Interviewer: A tryptophan near the end of the target's chain stands out at this site: a broad aromatic side chain that a binder can cover with nonpolar groups. The target is a metallopeptidase family protein from Microbacteriaceae, and the binder is a 79-residue minibinder. Here are the two starting sequences.
Target: MNTRRDLFEATVRASADYLVDLWPHELASLTIDVLPMPDQPEQVEGVARWRVVPSRMRVVLFRIPIERMSRLHRDDDWHRRLMVESCVFRAVGELIGKDPWELAPDRFRHG
Starting binder: SEKEVKKLRKEILKMLEEILSGFPVSPNIFFILMDIKREAHENKNNEEKLKKLLKLLERVRRYLEKLKKEEEEEEEEEQ

Backbone model:
């Protein structure tokens, strides 16, 4: 049992549910899959963190590249949840053409 | 080209510095900025990716400018 992997998947689900509640018509067909790594690694530079497939309303998140983003100074549950949530918002935003702060405004206001 | 990617990387780093020195940023925005910095390094020779990162960074700055303007209007109303 890996609580870090469980936290990742739970955060993806919660973030996706949050967005679908805000955008029920735009995201009605949203599918989010989680894979460990991309099938084909980048030839020159870093590995992709996600891929969007607009024709199928699909996001594929790559867990290991996203977890490597935890090079922030603090590596606790709160920062890991924030990191995963940020990736979901960015990937779904890319899918439907919205910036993350347009997609989830209450999550981007300071204070 | 090598010349274009160098220009793009320099512009990205310059704008990151300007944003971080000029605006208060929420944790969510700070994370996006740090990820842009990391992605620019990891994709240092990928012109297409660097162009996308610069455009995202410009949109972040525009959003932060909007928030700053809203805060200034709120402060004026309190006076």
């Amino acid at each position: 049992m890996n609580t870090r992997r469980d936290l990742f998947e739970a955060t993806v689900r919660a973030s996706a549910d949050y967005l679908v509640d805000l955008w029920p018509h735009e995201l009605a067909s949203l599918t989010i899959d989680v894979l460990p790594m991309p099938d084909q690694p980048e030839q020159v530079e870093g590995v992709a963190r996600w891929r969007v497939v607009p024709s199928r309303m699909r996001v594929v998140l790559f867990r290991i590249p996203i977890e490597r983003m935890s090079r922030l100074h603090r590596d606790d549950d709160w920062h890991r949840r924030l990191m995963v949530e940020s990736c979901v918002f960015r990937a779904v935003g890319e899918l439907i053409g919205k910036d993350p702060w347009e997609l989830a405004p209450d999550r981007f206001r300071h204070g | 080209s090598e010349k274009e990617v160098k220009k793009l990387r320099k512009e990205i780093l310059k704008m990151l510095e300007e944003i971080l020195s000029g605006f208060p940023v929420s944790p969510n925005i700070f994370f996006i900025l740090m990820d842009i910095k990391r992605e620019a390094h990891e994709n240092k020779n990928n012109e297409e990716k660097l162009k996308k990162l610069l455009k995202l960074l410009e949109r972040v700055r525009r959003y932060l400018e909007k928030l700053k303007k809203e805060e200034e209007e709120e402060e004026e109303e309190e006076q």
What does the binder set against that tryptophan?

Designer: The tryptophan is the target's W101, and the binder's I29, R59, V60 and Y63 all pack on it. Next to it lies the target's F108, touched by N28, I29, I32 and Y63. Further along, the surface turns positive at the target's R49 and R90, which face the binder's D35 and E39. Two binder helices, the second and third, supply nearly all of this. Everything here, structures and outcomes alike, is computed by a structure prediction model; nobody has measured binding.

Interviewer: Trial 1 combines I29V, on the second helix, with L67H, on the third. How does it fare?

Designer: It comes out behind in the prediction, so the starting design stays the reference. I29 packs on the target's W101 and F108, while V29 keeps only F108. L67 makes a slight contact with F108, and H67 has no lasting one. The smaller valine probably covers less of the aromatic pair, though the two substitutions can't be separated.

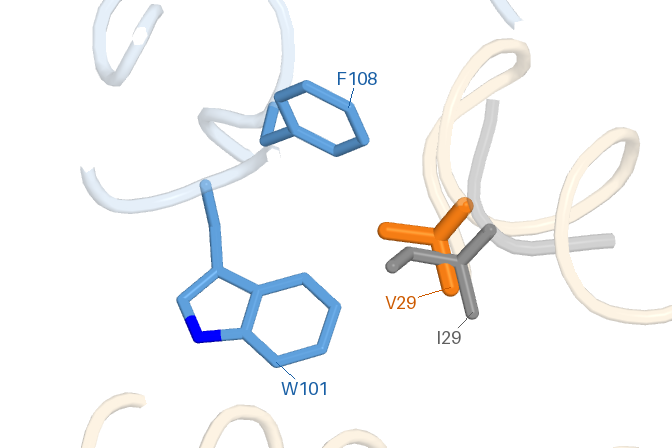
I29V beside target residues W101 and F108, with the old side chain in gray, the new one in orange and the target in blue. Dashes in these pictures mark polar contacts in a single prediction; the description keeps to bonds found in a majority of the models.

Interviewer: Trial 2 is R59L plus E71K, both on the third helix. R59 sits over the target's D99 and W101. What happens?

Designer: This pair falls far behind in the prediction, and the reference doesn't change. In the reference, R59 forms a salt bridge with the target's D99 and packs on W101, while E71 has no steady contact with the target. The model doesn't place the variant reliably, so there are no new contacts to compare. A likely factor is that leucine has no charge to offer D99, but E71K may contribute too.

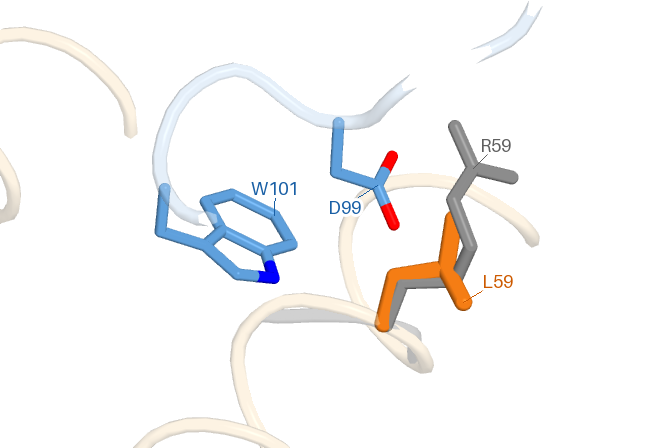
R59L, with the variant laid onto the earlier design's pose, beside target residues D99 and W101.

Interviewer: Trial 3 is a single substitution, E39P, in the middle of the second helix. Does the reference survive it?

Designer: Neither design pulls ahead in the prediction, so the reference is kept. E39 makes salt bridges with the target's R49 and R90; P39 touches nothing steadily, and I32 also loses its packing on F108. Losing that much with no clear penalty suggests that the charge at 39 counts for little in the model.

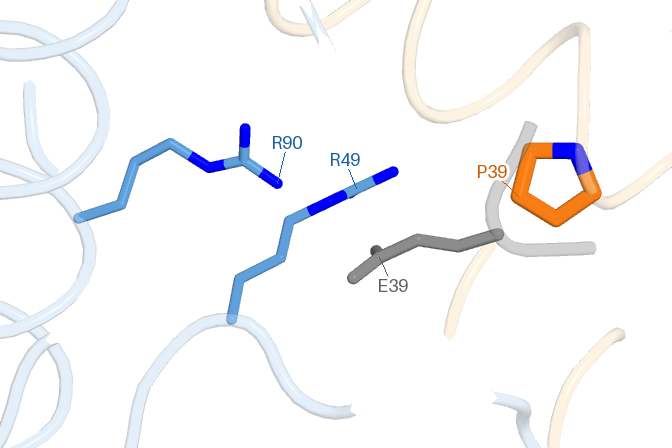
E39P beside target residues R49 and R90.

Interviewer: In trial 4, E42D shortens an acid near the end of the second helix, and L56Q makes a third-helix residue polar. What is the result?

Designer: Level with the reference in the prediction, so neither is carried forward. E42 has a salt bridge with the target's R49 and a backbone-to-backbone hydrogen bond with G46. D42 retains only a light touch on G46, perhaps because its side chain is shorter. L56 loses its slight contacts with R90 and W101 on becoming Q56. Elsewhere, P27 gains packing on L82 and D35 on R90, which may offset some of the loss.

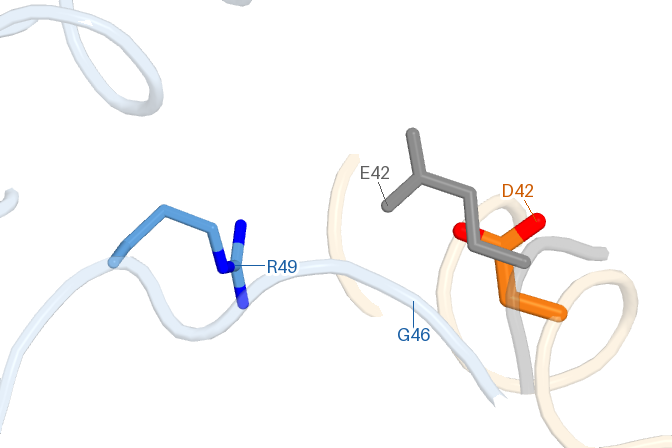
E42D beside target residues G46 and R49.

Interviewer: Trial 5 returns to position 39 with E39Y, an aromatic ring in place of the acid. Ahead or behind?

Designer: Neither: it ties with the reference in the prediction, and E39 remains. Y39 still packs on the target's R49 but gives up the salt bridges with R49 and R90. As with proline, removing the charge here makes no clear difference, so the position looks tolerant.

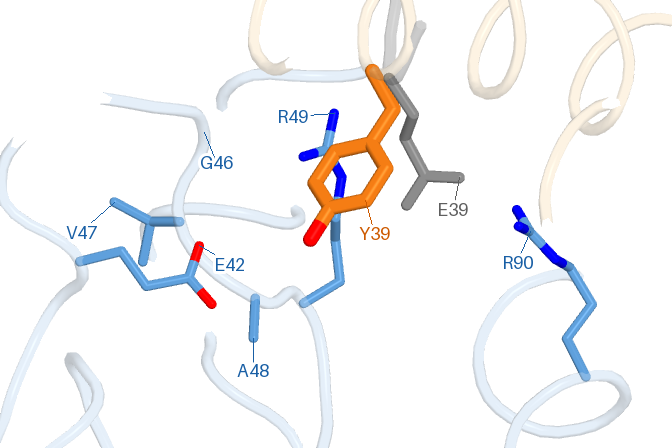
E39Y beside target residues R49 and R90, with E42, G46, V47 and A48 also drawn.

Interviewer: Trial 6 is P24S, in the loop before the second helix. Does that matter?

Designer: The prediction shows no real change, and P24 stays in the reference. Neither P24 nor S24 makes steady contact with the target, which fits the flat outcome.

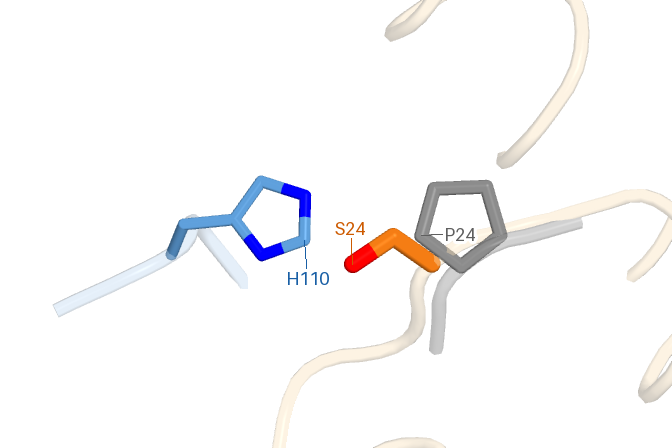
P24S beside target residue H110.

Interviewer: Trial 7 joins N28P, at the start of the second helix, with V60A, on the third. N28 hydrogen-bonds to the backbone of the target's R107, so what does the swap do?

Designer: It comes out ahead in the prediction, and both substitutions enter the reference. P28 gives up that hydrogen bond but still packs on F108, and A60 still packs on W101. Around them, E42 gains packing on V47, L56 gains packing on W101, and N43 hydrogen-bonds to the backbone of V47. On the other side of the ledger, D35 loses its salt bridge with R49, and R59 its packing on W101. The smaller alanine may let the helix settle differently against W101, but the trial can't say which substitution helps.

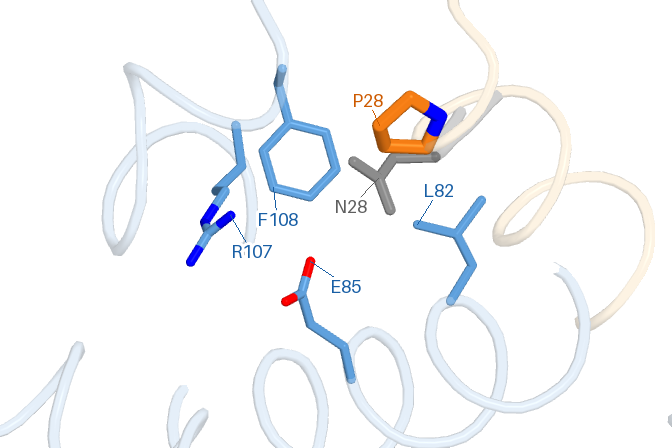
N28P beside target residues R107 and F108, with L82 and E85 also drawn.

Interviewer: Trial 8 brings back E42D, now with Y63K on the third helix. Y63 faces the target's two aromatics. How does it come out?

Designer: Behind in the prediction, so the reference stands. Y63 packs on W101 and F108 and hydrogen-bonds to the backbone of F108; K63 packs on W101 alone. D42 still packs on V47 but loses the salt bridge with R49. New contacts with the target's G111, from S26, I29 and L64, don't make up for it. Trading an aromatic ring for a charged chain is a plausible cause, with E42D as a possible accomplice.

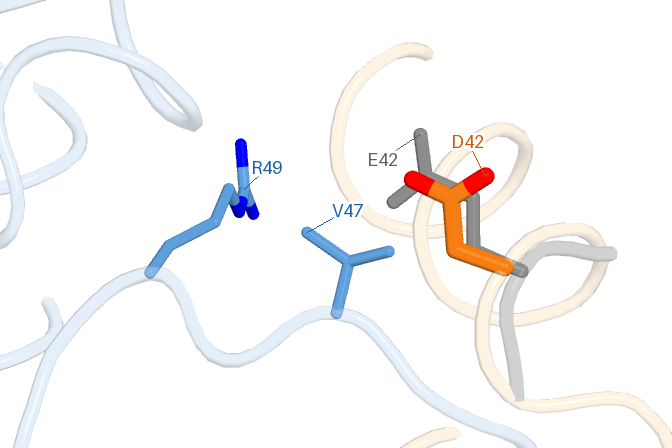
E42D beside target residues V47 and R49.

Interviewer: Trial 9 is P24R, putting a positive charge in that same loop. Any effect?

Designer: Nothing clear; the prediction puts it level, and P24 is retained. R24 finds no steady contact with the target, just like P24. R38 does end up close to the target's R49, a pairing of like charges, yet the outcome hardly moves.

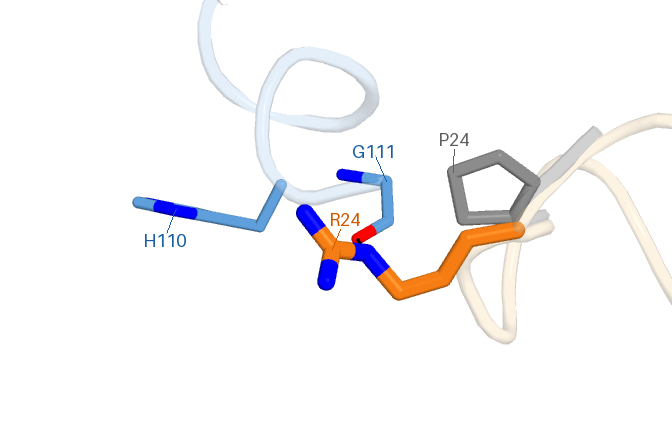
P24R beside target residues H110 and G111.

Interviewer: Trial 10 changes two acids on the second helix: D35W and E39D. Tryptophan is large and the patch around the target's M69 is nonpolar. Is that a good match?

Designer: Not by this prediction, where the pair comes out behind and is dropped. W35 gathers more contacts than D35, packing on R49, M69, M83 and C87 rather than M69 alone. D39 keeps the salt bridges with R49 and R90. However, I29 loses its packing on W101, and N43 its hydrogen bond to V47. The bulk of tryptophan may be pushing the helix off its better contacts.

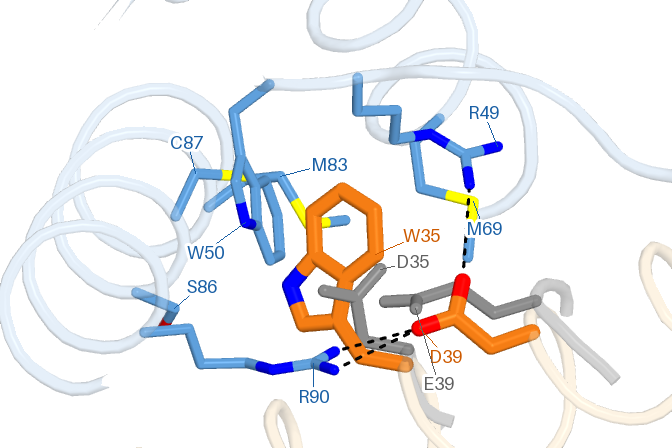
D35W and E39D beside target residues R49, M69, M83, C87 and R90, with W50 and S86 also drawn.

Interviewer: Trial 11 is F31V alone, on the second helix. F31 packs on the target's H79, L82 and M83. What does a smaller side chain do there?

Designer: It moves ahead in the prediction, and V31 joins the reference. V31 keeps L82 and M83 and lets go of H79. The contact list alone doesn't explain a gain; perhaps a compact nonpolar group simply fits this patch better than a large ring.

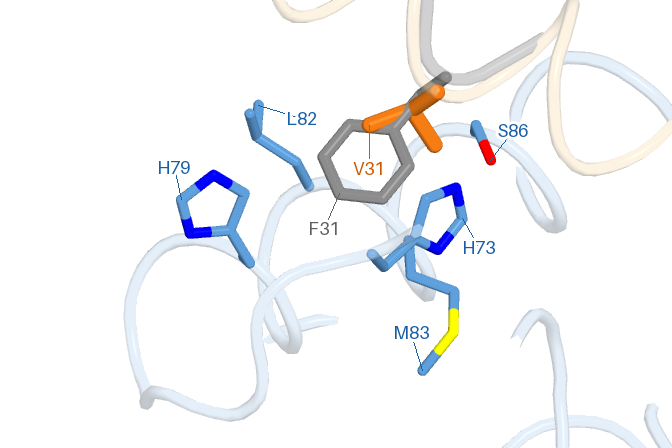
F31V beside target residues H79, L82 and M83, with H73 and S86 also drawn.

Interviewer: Trial 12 pairs K37H with another E42D, both on the second helix. K37 has no steady contact. Where does it land?

Designer: Behind the reference in the prediction, so K37 and E42 both stay. H37 is as free of the target as K37 was. D42 keeps its packing on V47 but loses the salt bridge with R49, while R38 gains packing on L72. The missing salt bridge is the likelier reason, though K37H can't be ruled out.

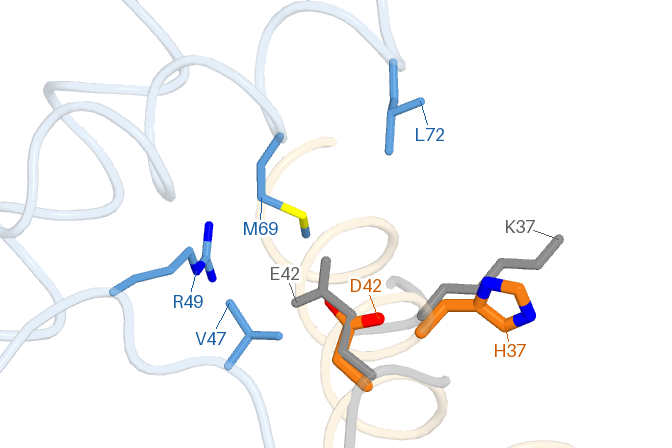
E42D and K37H beside target residues V47, R49 and L72, with M69 also drawn.

Interviewer: Trial 13 trims I32 on the second helix to valine: I32V. It packs on R90, P100 and F108 of the target. Does it need its full size?

Designer: Apparently not, since the prediction calls it even; I32 is kept all the same. V32 makes only light contacts with S86, W101 and F108. Both side chains are nonpolar, which may be enough here.

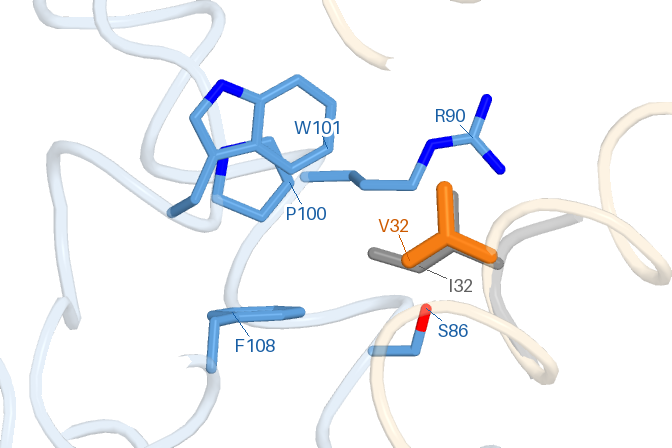
I32V beside target residues S86, R90, P100, W101 and F108.

Interviewer: Trial 14 replaces the proline at 28 with lysine, P28K, and adds N43A near the helix's end. What follows?

Designer: A large drop: it finishes far behind in the prediction, and the reference holds. K28 actually touches more of the target than P28, packing on L82, R107, F108 and G111 and hydrogen-bonding to the backbone of G111. It also puts a positive charge near the positive R107, a plausible source of trouble. A43 keeps only a slight touch on E45, and the binder's N45 loses its packing there. D35 gains salt bridges with R49 and R90 but loses its hydrogen bond to S86. The blame can't be divided between the two substitutions.

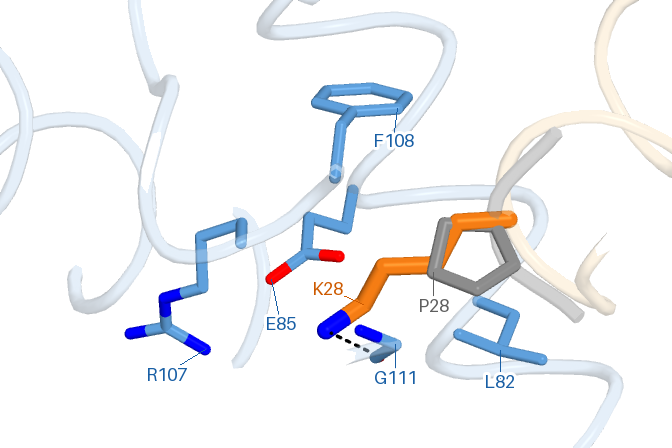
P28K beside target residues L82, R107, F108 and G111, with E85 also drawn.

Interviewer: Trial 15 tests R59 again, this time as R59M, together with N43D. Can methionine stand in?

Designer: The prediction puts this pair behind, and it isn't adopted. M59 still packs on the target's D99 but can't form the salt bridge, which probably hurts. D43 loses the light contacts of N43, and E42 loses its salt bridge with R49. S26 gains a hydrogen bond to the backbone of F108, and I32 packing on W101, without rescuing the result.

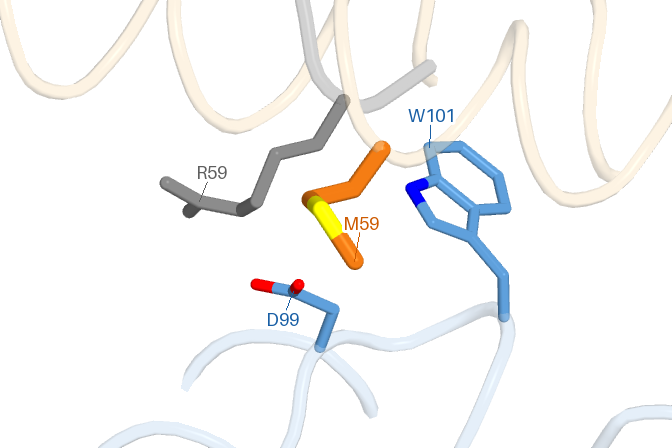
R59M beside target residues D99 and W101.

Interviewer: Trial 16 combines I29L with D35Q, both on the second helix. One reshapes a nonpolar contact; the other removes a charge. What does the prediction say?

Designer: The pair comes out ahead, and both substitutions are carried forward. L29 packs on W101 and F108 just as I29 does. Q35 packs on M83 as well as M69, and exchanges the hydrogen bond to S86 for one to R90. S26 also gains a hydrogen bond to the backbone of F108. Glutamine, being polar but uncharged, may suit a spot that mixes methionines with an arginine, though I29L may share the credit.

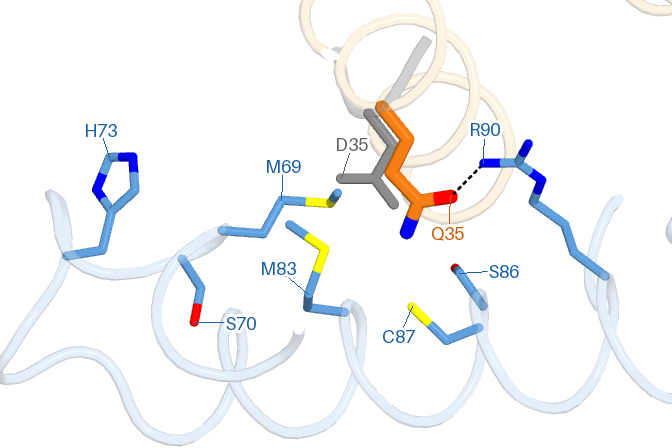
D35Q beside target residues M69, M83, S86 and R90, with S70, H73 and C87 also drawn.

Interviewer: Which design is the overall best, then?

Designer: The one from trial 16, which carries N28P, I29L, F31V, D35Q and V60A. It comes out far ahead of the starting design in the prediction.
Final binder: SEKEVKKLRKEILKMLEEILSGFPVSPPLFVILMQIKREAHENKNNEEKLKKLLKLLERARRYLEKLKKEEEEEEEEEQ

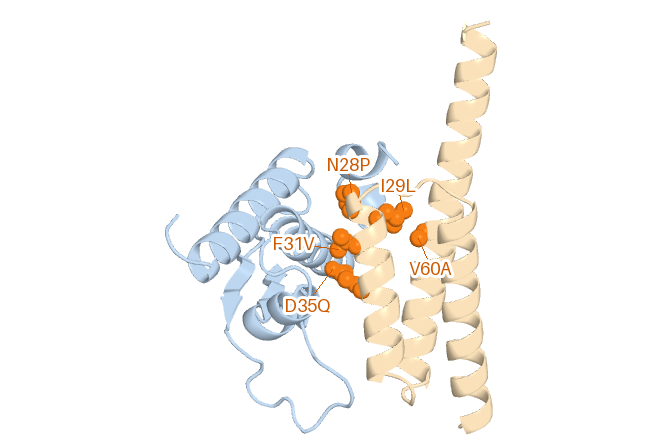
The whole final complex, with the target in pale blue, the binder in pale orange and the side chains that differ from the start as orange spheres.

Interviewer: What does this target want from a binder?

Designer: The predictions favor nonpolar and aromatic cover over W101 and F108. Position 29 suits leucine or isoleucine; valine came out behind, though alongside L67H. Y63 packs on both aromatics, and its swap to lysine, made with E42D, fell behind. A small alanine at 60 is compatible with W101, but its gain came together with N28P. Position 32 accepts isoleucine or valine.

At position 31, valine beats phenylalanine on its own, the clearest single lesson here. At 28, proline is favored over asparagine and lysine, with the doubt that each comparison included a second substitution. Near the target's R107, another positive charge looks risky.

Charge matters most at 59, where arginine pairs with the target's D99. Both replacements lost ground, each in company. Glutamate at 42 can pair with R49; aspartate there was level once and behind twice, never tested alone. At 35, the predictions favor glutamine over aspartate, and tryptophan did poorly, again in paired trials.

Positions 24 and 39 are forgiving: serine or arginine at 24, and proline or tyrosine at 39, made no clear difference. The thing to avoid is counting contacts as if more were always better: W35 and K28 both touched more of the target, and both trials came out behind.